Sequential mutation of a minibinder against a Campylobacterales metallo-beta-lactamase domain-containing protein

The target was a metallo-beta-lactamase domain-containing protein from Campylobacterales.

Target sequence: MELLKKAFGVYATNCYILKTNIGDFIIDPGVGSAEWVLENAKNPIAILNTHGHFDHIWCNAELKKTLNVPIFCPKEDCFMLESDCFNLGLTPQNADRKVENNEIFYFDKNGLVETDSPDLAESGAKSRGDSGESSLESRVESRGDSSVESAKKAESAESKAESNPQIKVEYMFFPGHTPGCSMIKIGDFIFSGDFIFLNSIGRSDFPYSSDEAMQESLRQFGKIPYDLPLYPGHGDKTSIKAEQGNLRFWLK
Starting design of the binder: MTIDELFDAFIERLKEGAPEIPALTERFENNREEFLEEFEEVLEDYDGSDDPDDMVDYLIDELLIQ

A model of the two together, with the target as the first chain:
């Protein structure tokens, strides 16, 4: 994966392009970013908004029209995309996915992988080749010789998985700056939007902000048990562990 | 530099940084006296350089809508 970053507009808002083997993810295409995005995202696959503030979403409509890729936005912030709610002249553009907290999306080279089998995943016996679709195991059993068929089926499934890689995108809500303010995890990259910055946190004194929600979000951030770089909506990158060490300055 | 000159520099920065959002600049221009008072209040806590560009950066960070 290769990360491109450029700051735009009066806030120096970071737009990111994460280039992957299956396509390019565009994160927070703000004011003035469209030309740079079109020049650098040659295989676009999705637009991912960390939150709904205008400086992160301004070019959603133009890029959706040109690139025809799905827009993802935390559901609690979608109202900021769907109308010009701050009277700035925003061209409204609905999100294609109104994201829920802790929602996970898988992408392959053909785009978003729609999964409608979470119930089958919970059925318990699914890995053993039960009925209906009779998963991978039923194909093995239908050939008669269990040892050879099991090896062939396992090899075929493994080979298919290796030839069609998937990328996992996870949204994690940390409200306070906005109602839907989020971090987005893609592999070892975390886009922290305006929740956590290098040596700072997002303001919570704007319209629709909540100090109480920010305090709870900071407590939840303190519980993250791993360390990865954070790529914020403004300024230079930081890390989970470094900013956890700073929480004593923000927690009340 | 006067507070009026600083306000004019702030407006020019908005016009350069967000020319496609005239409503943003108009918000401040249509309410100049109110925002001049707000500039003075916000700058009471400013501890950076006397460079107008640094002062404008601070005012943008404190006063512009996200």

The structures described here were computed, and the verdicts on binding were derived from those predicted structures rather than from any measurement.

1. The starting design served as the first baseline. The mutant L24->V + I65->K changed two binder residues. L24, in helix 2, rested against target L88; I65, in the C-terminal loop, touched target F86 and made a backbone hydrogen bond to target Y11. As a result of L24->V + I65->K, predicted affinity decreased, and the baseline was kept. The model did not place the mutant reliably on the target, so no new contacts could be read. Lysine brought a positive charge to a spot where isoleucine had faced an aromatic ring, which may have contributed, but the two mutations were not separated.

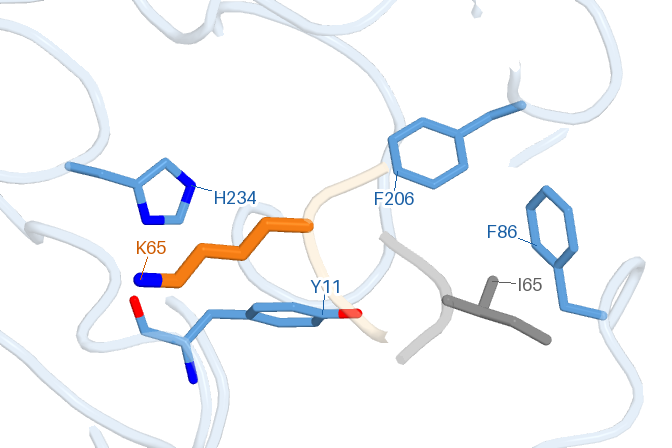
Close-up of I65->K laid onto the earlier design's pose, with the old side chain in gray, the new one in orange and target residues Y11, F86, F206 and H234 in blue. Throughout, dashed lines are the polar contacts of just the one model drawn; the text goes by what most predictions agree on, which may be fewer bonds.

2. The next mutant, L14->A + L64->V, altered two leucines near the same part of the target. L14, in helix 1, lay against target V10. L64, in the C-terminal loop, touched target V10 and Y11 and also made a backbone hydrogen bond to Y11. The L14->A + L64->V variant showed reduced binding to the target in the predictions, and neither mutation was retained. Again the modelled complex was too uncertain to show what the new residues touched. Alanine offers much less nonpolar surface than leucine, so a poorer match to V10 is one possible cause, although the pair could not be resolved.

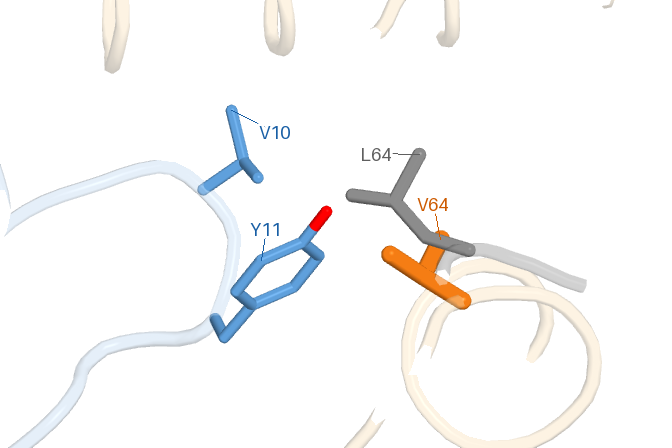
Close-up of L64->V, with target residues V10 and Y11.

3. Q66->L changed the last residue of the binder. Q66 contacted target Y11, H53 and F206, and its backbone formed a hydrogen bond to Y11. With Q66->L in place, the binder was predicted to outperform the baseline, and this mutant became the new baseline. L66 settled against target F54 and L88, while I65 gained contact with F206. Two hydrogen bonds elsewhere were lost: that of E20 to the backbone of target G32, and the backbone bond from I65 to Y11. The likely reason for the gain is that a nonpolar side chain suits these largely nonpolar neighbours better than an amide does.

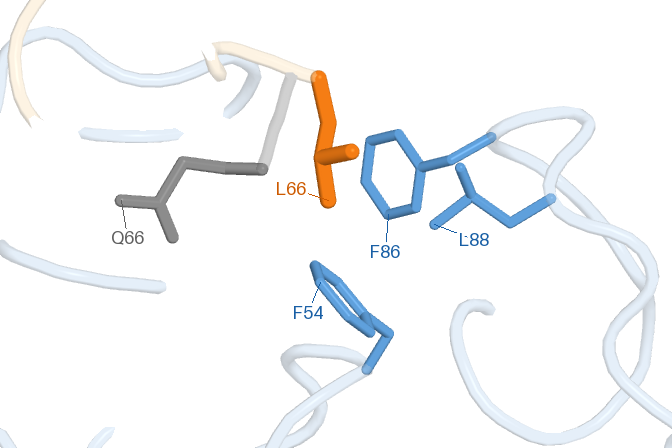
Close-up of Q66->L, the old binder laid onto the new pose, with target residues F54, F86 and L88.

4. A23->K replaced a small residue in helix 2 that touched target L88. Once A23->K was introduced, the binder became neither a tighter nor a weaker binder by prediction, and the baseline stayed as it was. K23 kept the contact with L88 and added a hydrogen bond to target N87. Lysine's length and polarity were evidently tolerated here, but the extra hydrogen bond appeared to be worth little by itself.

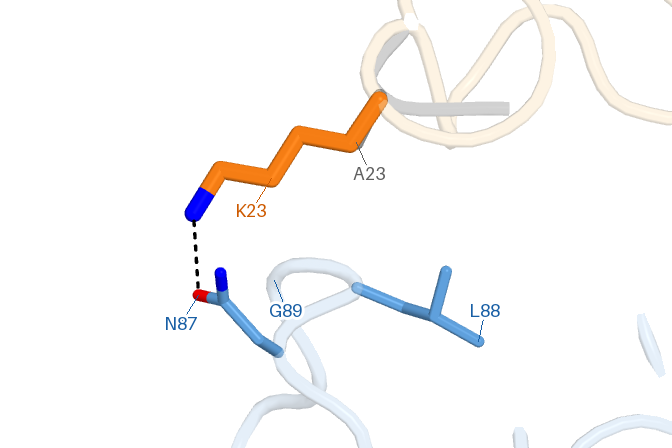
Close-up of A23->K, with target residues N87, L88 and G89.

5. I21->M addressed a loop residue between helices 1 and 2. I21 sat among target V31, F54, W58 and L88, a nonpolar group. Assessed by prediction, I21->M left the binder far below the baseline, and the mutation was dropped. No dependable placement was obtained for the mutant, so the fate of the individual contacts is unknown. Methionine is also nonpolar, so polarity does not account for the loss; its longer, unbranched and more flexible side chain may have fitted this site poorly.

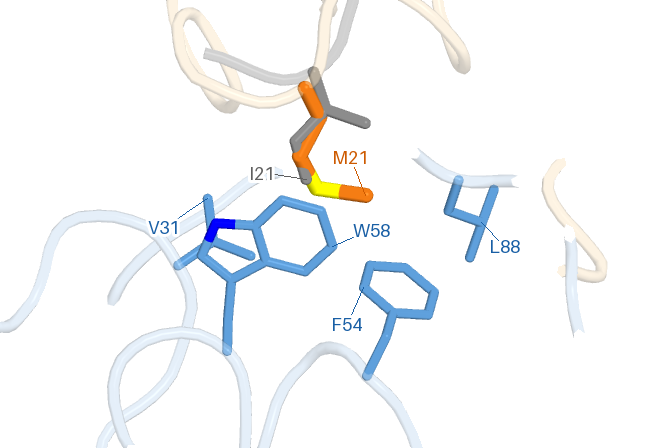
Close-up of I21->M, with target residues V31, F54, W58 and L88.

6. The mutant E20->L + L64->F paired two loop positions. In the baseline, E20 touched target W58, while L64 contacted V10 and Y11 and made a backbone hydrogen bond to Y11. As a result of E20->L + L64->F, affinity was predicted to decrease, and the baseline was unchanged. L20 had only marginal contact with W58, and F64 lay against F206 instead of V10 and Y11. I60 gained contact with V10, but I65 lost F206 and L66 lost L88. The larger aromatic ring at position 64 may have displaced its neighbours, though the contribution of E20->L cannot be excluded.

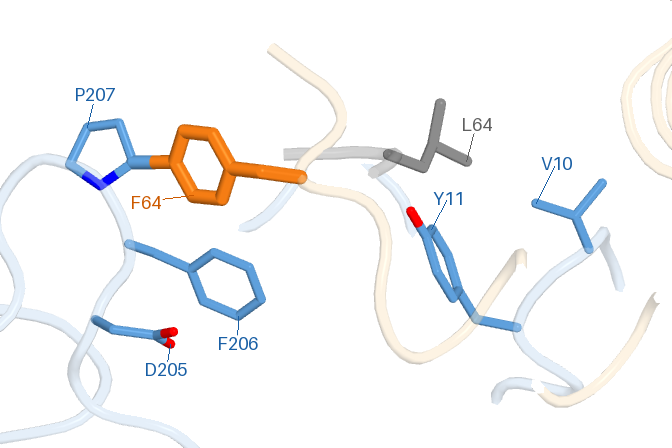
Close-up of L64->F, with target residues V10, Y11, D205, F206 and P207.

7. L64->S changed the same C-terminal loop residue alone, again starting from a leucine that touched V10 and Y11 and hydrogen-bonded to Y11 through its backbone. The L64->S variant showed improved predicted binding to the target and became the new baseline. S64 remained against Y11 and formed a hydrogen bond to target R203. I60 reached V10, E62 made a backbone hydrogen bond to R203, and I65 regained its backbone bond to Y11; contacts from I65 to F206 and from L66 to L88 were lost. A small polar side chain probably suited this site because it could pair with the arginine without crowding the loop.

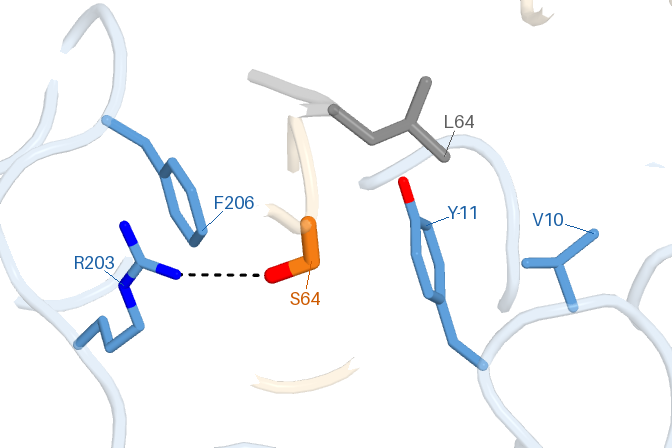
Close-up of L64->S, with target residues V10, Y11, R203 and F206.

8. The mutant A23->N + L66->N introduced two asparagines. A23 touched target L88 from helix 2, and L66, at the C-terminus, contacted H53, F54 and F86. With A23->N + L66->N in place, the binder was predicted to underperform the baseline by a wide margin, and both mutations were discarded. The predicted pose was too unsure for contacts to be assigned. Placing a polar amide at position 66, beside two phenylalanines, is a plausible source of the loss, but the variant did not isolate it from the change at position 23.

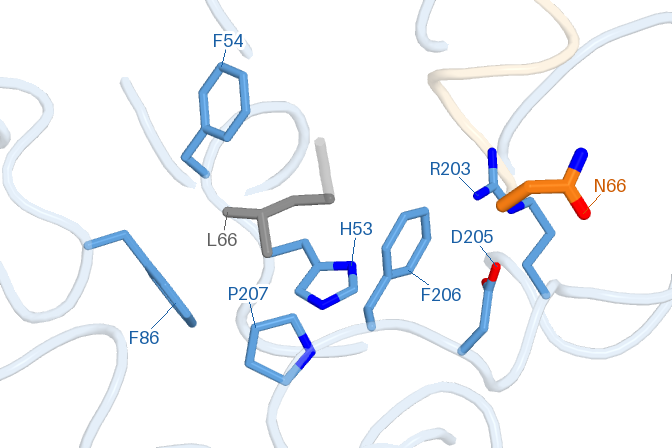
Close-up of L66->N laid onto the earlier design's pose, with target residues H53, F54, F86, R203, D205, F206 and P207.

9. A23->K + I65->P brought lysine back to position 23, where A23 touched L88, and changed I65, whose backbone hydrogen-bonded to Y11. Once A23->K + I65->P was introduced, the binder became a tighter binder by prediction, and both mutations were carried forward. K23 touched L88 and hydrogen-bonded to N87, while P65 lay against Y11 and F54. E20 and R27 gained hydrogen bonds to the backbones of G32 and N87 respectively, and L24 regained L88; E20 lost a hydrogen bond to W58, and S64 lost Y11. Proline's compact nonpolar ring may suit the aromatic surroundings. Lysine alone had made no difference in an earlier baseline, which hints at a larger role for proline without proving it.

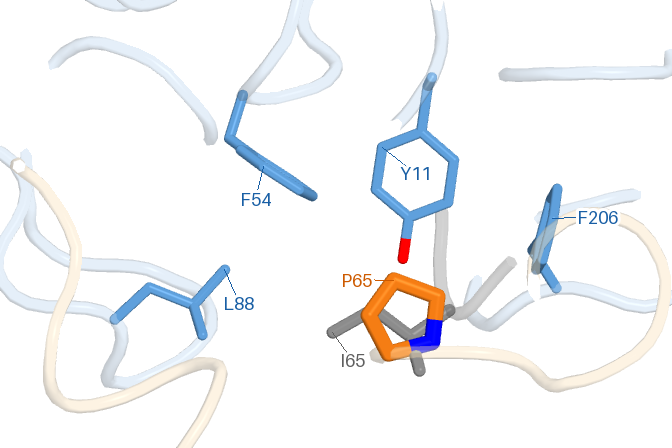
Close-up of I65->P, with target residues Y11, F54, L88 and F206.

10. I21->F + D61->Y combined the loop position facing V31, F54, W58 and L88 with a helix 4 residue, D61, whose backbone hydrogen-bonded to R203. Assessed by prediction, I21->F + D61->Y made the binder underperform the baseline heavily, and neither mutation was kept. The mutant's placement was not trustworthy enough to describe new contacts. Phenylalanine is bulkier than isoleucine and may not have fitted among these target residues, but the tyrosine at position 61 could also have contributed.

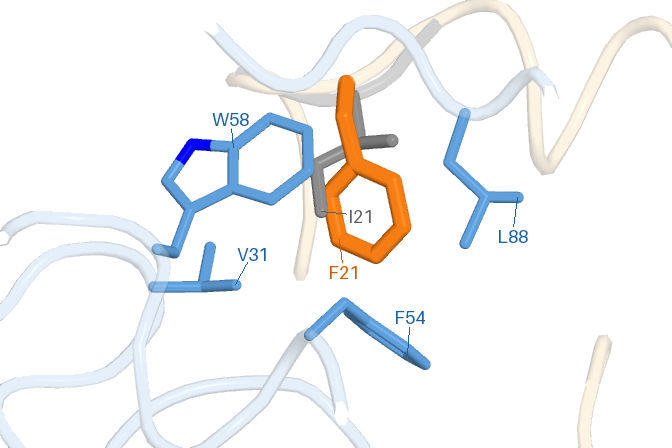
Close-up of I21->F, with target residues V31, F54, W58 and L88.

11. R27->L altered a helix 2 residue whose side chain hydrogen-bonded to the backbones of target F86 and N87 and also touched L88. As a result of R27->L, predicted affinity fell sharply, and arginine was retained. L27 kept no lasting contact with the target. P65 lost both Y11 and F54, and L66 lost F206, while S64 regained Y11. Leucine's side chain cannot form hydrogen bonds, which probably explains part of the loss; why the distant C-terminal contacts also changed is not clear from the model.

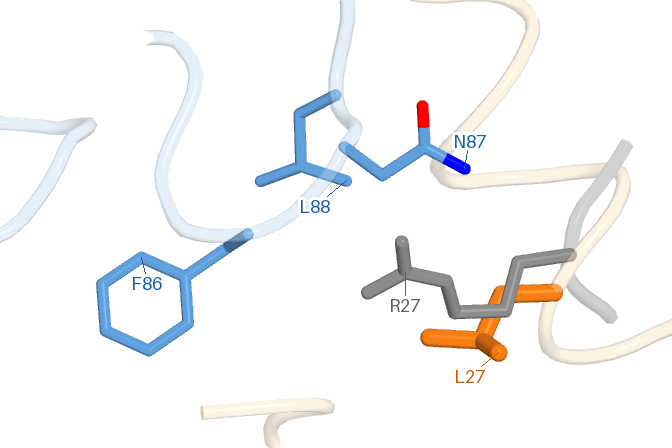
Close-up of R27->L, with target residues F86, N87 and L88.

12. I21->Y tested another aromatic residue at the loop position that contacted V31, F54, W58 and L88. The I21->Y variant showed reduced predicted binding to the target, and I21 remained in the baseline. Y21 still touched V31, F54 and W58 and added D55, but it lost L88; L66 also lost H53. The likely reason is size: the larger ring did not reproduce the set of nonpolar contacts made by isoleucine.

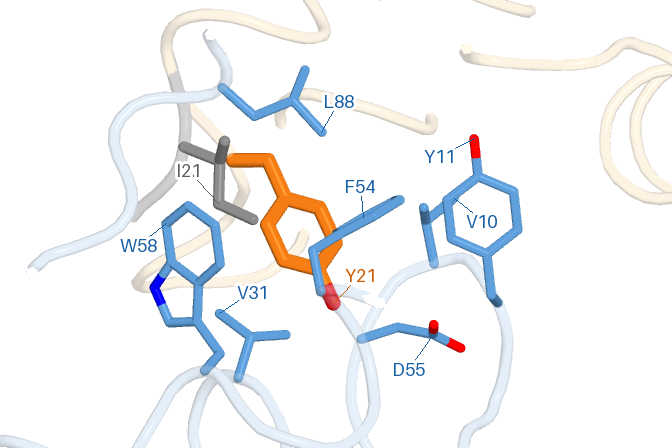
Close-up of I21->Y, with target residues V10, Y11, V31, F54, D55, W58 and L88.

13. A18->S changed a loop residue just after helix 1 that had only fleeting contact with target V10 and V31. With A18->S in place, the binder was predicted to outperform the baseline, and the mutant replaced it. S18 rested against V10 and its side chain hydrogen-bonded to the V10 backbone, although E20 lost its bond to the backbone of G32. The hydroxyl group probably accounts for the gain, since alanine's side chain cannot make such a bond.

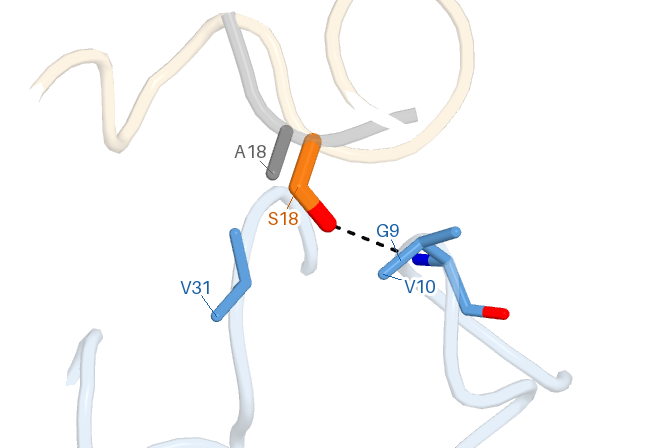
Close-up of A18->S, with target residues G9, V10 and V31.

14. P65->V + L66->I changed two adjacent C-terminal residues. P65 touched Y11 and F54; L66 touched H53, F54, F86, F206 and P207. Once P65->V + L66->I was introduced, the binder became a weaker binder by prediction, and the baseline stood. V65 kept both of its predecessor's contacts. I66 lost H53 but gained L88, P22 reached W58 and G89, and K23 touched N87. R27 lost its hydrogen bonds to the backbones of F86 and N87. The contacts do not clearly explain the result, and the two mutations were not tested apart.

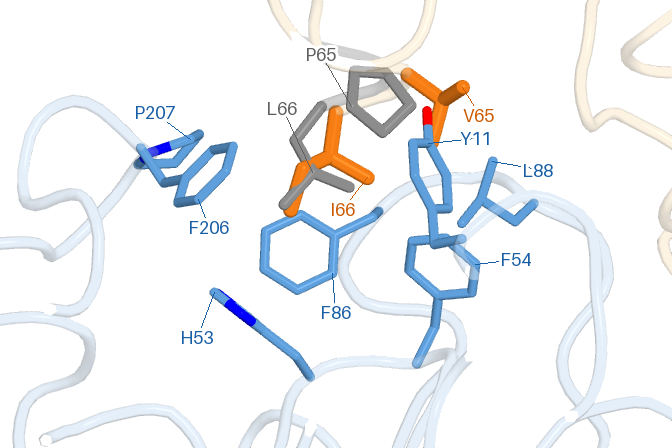
Close-up of P65->V and L66->I, with target residues Y11, H53, F54, F86, L88, F206 and P207.

15. G17->W placed a large aromatic residue near the end of helix 1, where G17 and target V10 were joined by a backbone-to-backbone hydrogen bond. Assessed by prediction, G17->W made the binder underperform the baseline, and glycine was kept. W17 touched V10, but the backbone hydrogen bond was no longer present. The bulk of tryptophan probably prevented the close approach that glycine allowed.

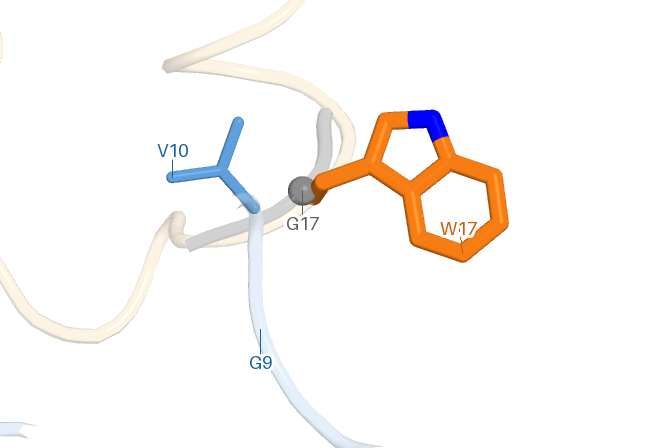
Close-up of G17->W, with target residues G9 and V10.

16. I21->V + L66->V shortened two nonpolar residues. I21 touched V31, F54, W58 and L88, and L66 touched H53, F54, F86, F206 and P207. As a result of I21->V + L66->V, predicted affinity increased, and both mutations entered the baseline. V21 preserved all of its predecessor's contacts, while V66 kept H53, F54 and F86. L24 and S64 gained Y11, whereas K23 lost its hydrogen bond to N87 and R27 lost its bonds to the backbones of F86 and N87. Compact, branched nonpolar side chains appeared to suit these sites, though the gain cannot be assigned to either one.

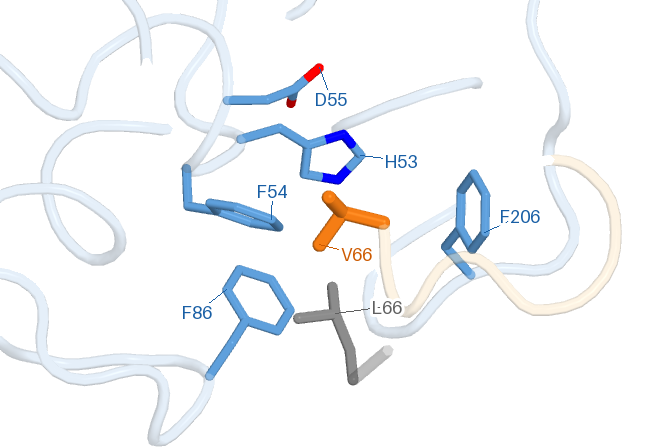
Close-up of L66->V, the old binder laid onto the new pose, with target residues H53, F54, D55, F86 and F206.

17. D61->N removed a negative charge from helix 4, where the backbone of D61 hydrogen-bonded to R203. The D61->N variant showed unchanged predicted binding to the target, and the baseline kept its aspartate. N61 made the same backbone bond to R203. Because that contact did not depend on the side chain, the substitution probably had little to disturb.

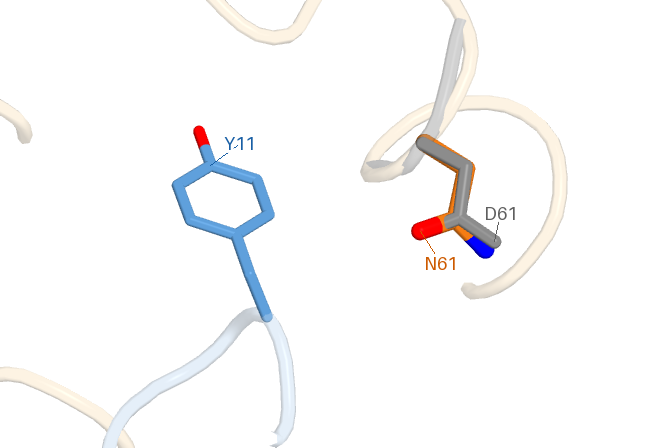
Close-up of D61->N, with target residue Y11.

The strongest design by prediction was the mutant from trial 16, which was rated far above the starting design. It carried A18->S, I21->V, A23->K, L64->S, I65->P and Q66->V relative to the start.

Final design: MTIDELFDAFIERLKEGSPEVPKLTERFENNREEFLEEFEEVLEDYDGSDDPDDMVDYLIDELSPV

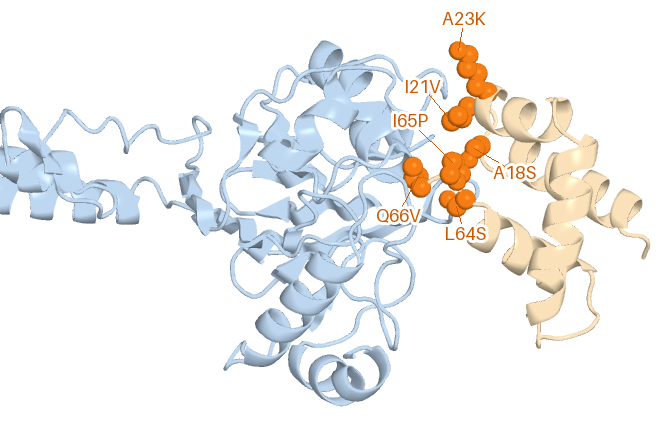
The whole final complex, with the target in pale blue, the binder in pale orange and the side chains that differ from the start shown as orange spheres.

Overall, the predictions favor a binder that presents compact nonpolar side chains to the target's V31, F54, W58, L88 and F86. Position 21 is the most demanding: isoleucine and valine were accepted there, methionine and tyrosine were unfavorable alone, and phenylalanine failed only as part of a pair. Position 66 favors a nonpolar residue. Leucine improved on glutamine, and valine was part of a further gain; asparagine and isoleucine appeared only in losing pairs, so their own effects remain uncertain.

Around V10, the predictions favor glycine at 17, which permits a backbone hydrogen bond, and serine at 18, which adds one from its side chain. Leucine at 14 also touches V10, and its replacement by alanine was tried only in a losing pair. Near Y11 and R203, serine at 64 is favored over leucine. Its initial hydrogen bond to R203 was absent from the final model, however, so that bond may not be the whole reason. Proline at 65 is supported, but only in combination with lysine at 23, which was neutral when introduced alone.

Arginine at 27 should not be exchanged for leucine, even though its hydrogen bonds were absent from the final model; its exact role is unresolved. At 61, aspartate and asparagine are equivalent by prediction, as the backbone makes the contact. The main things to avoid are oversized side chains at 17 and 21, and, more tentatively, polar or charged groups facing the phenylalanines around the C-terminal loop.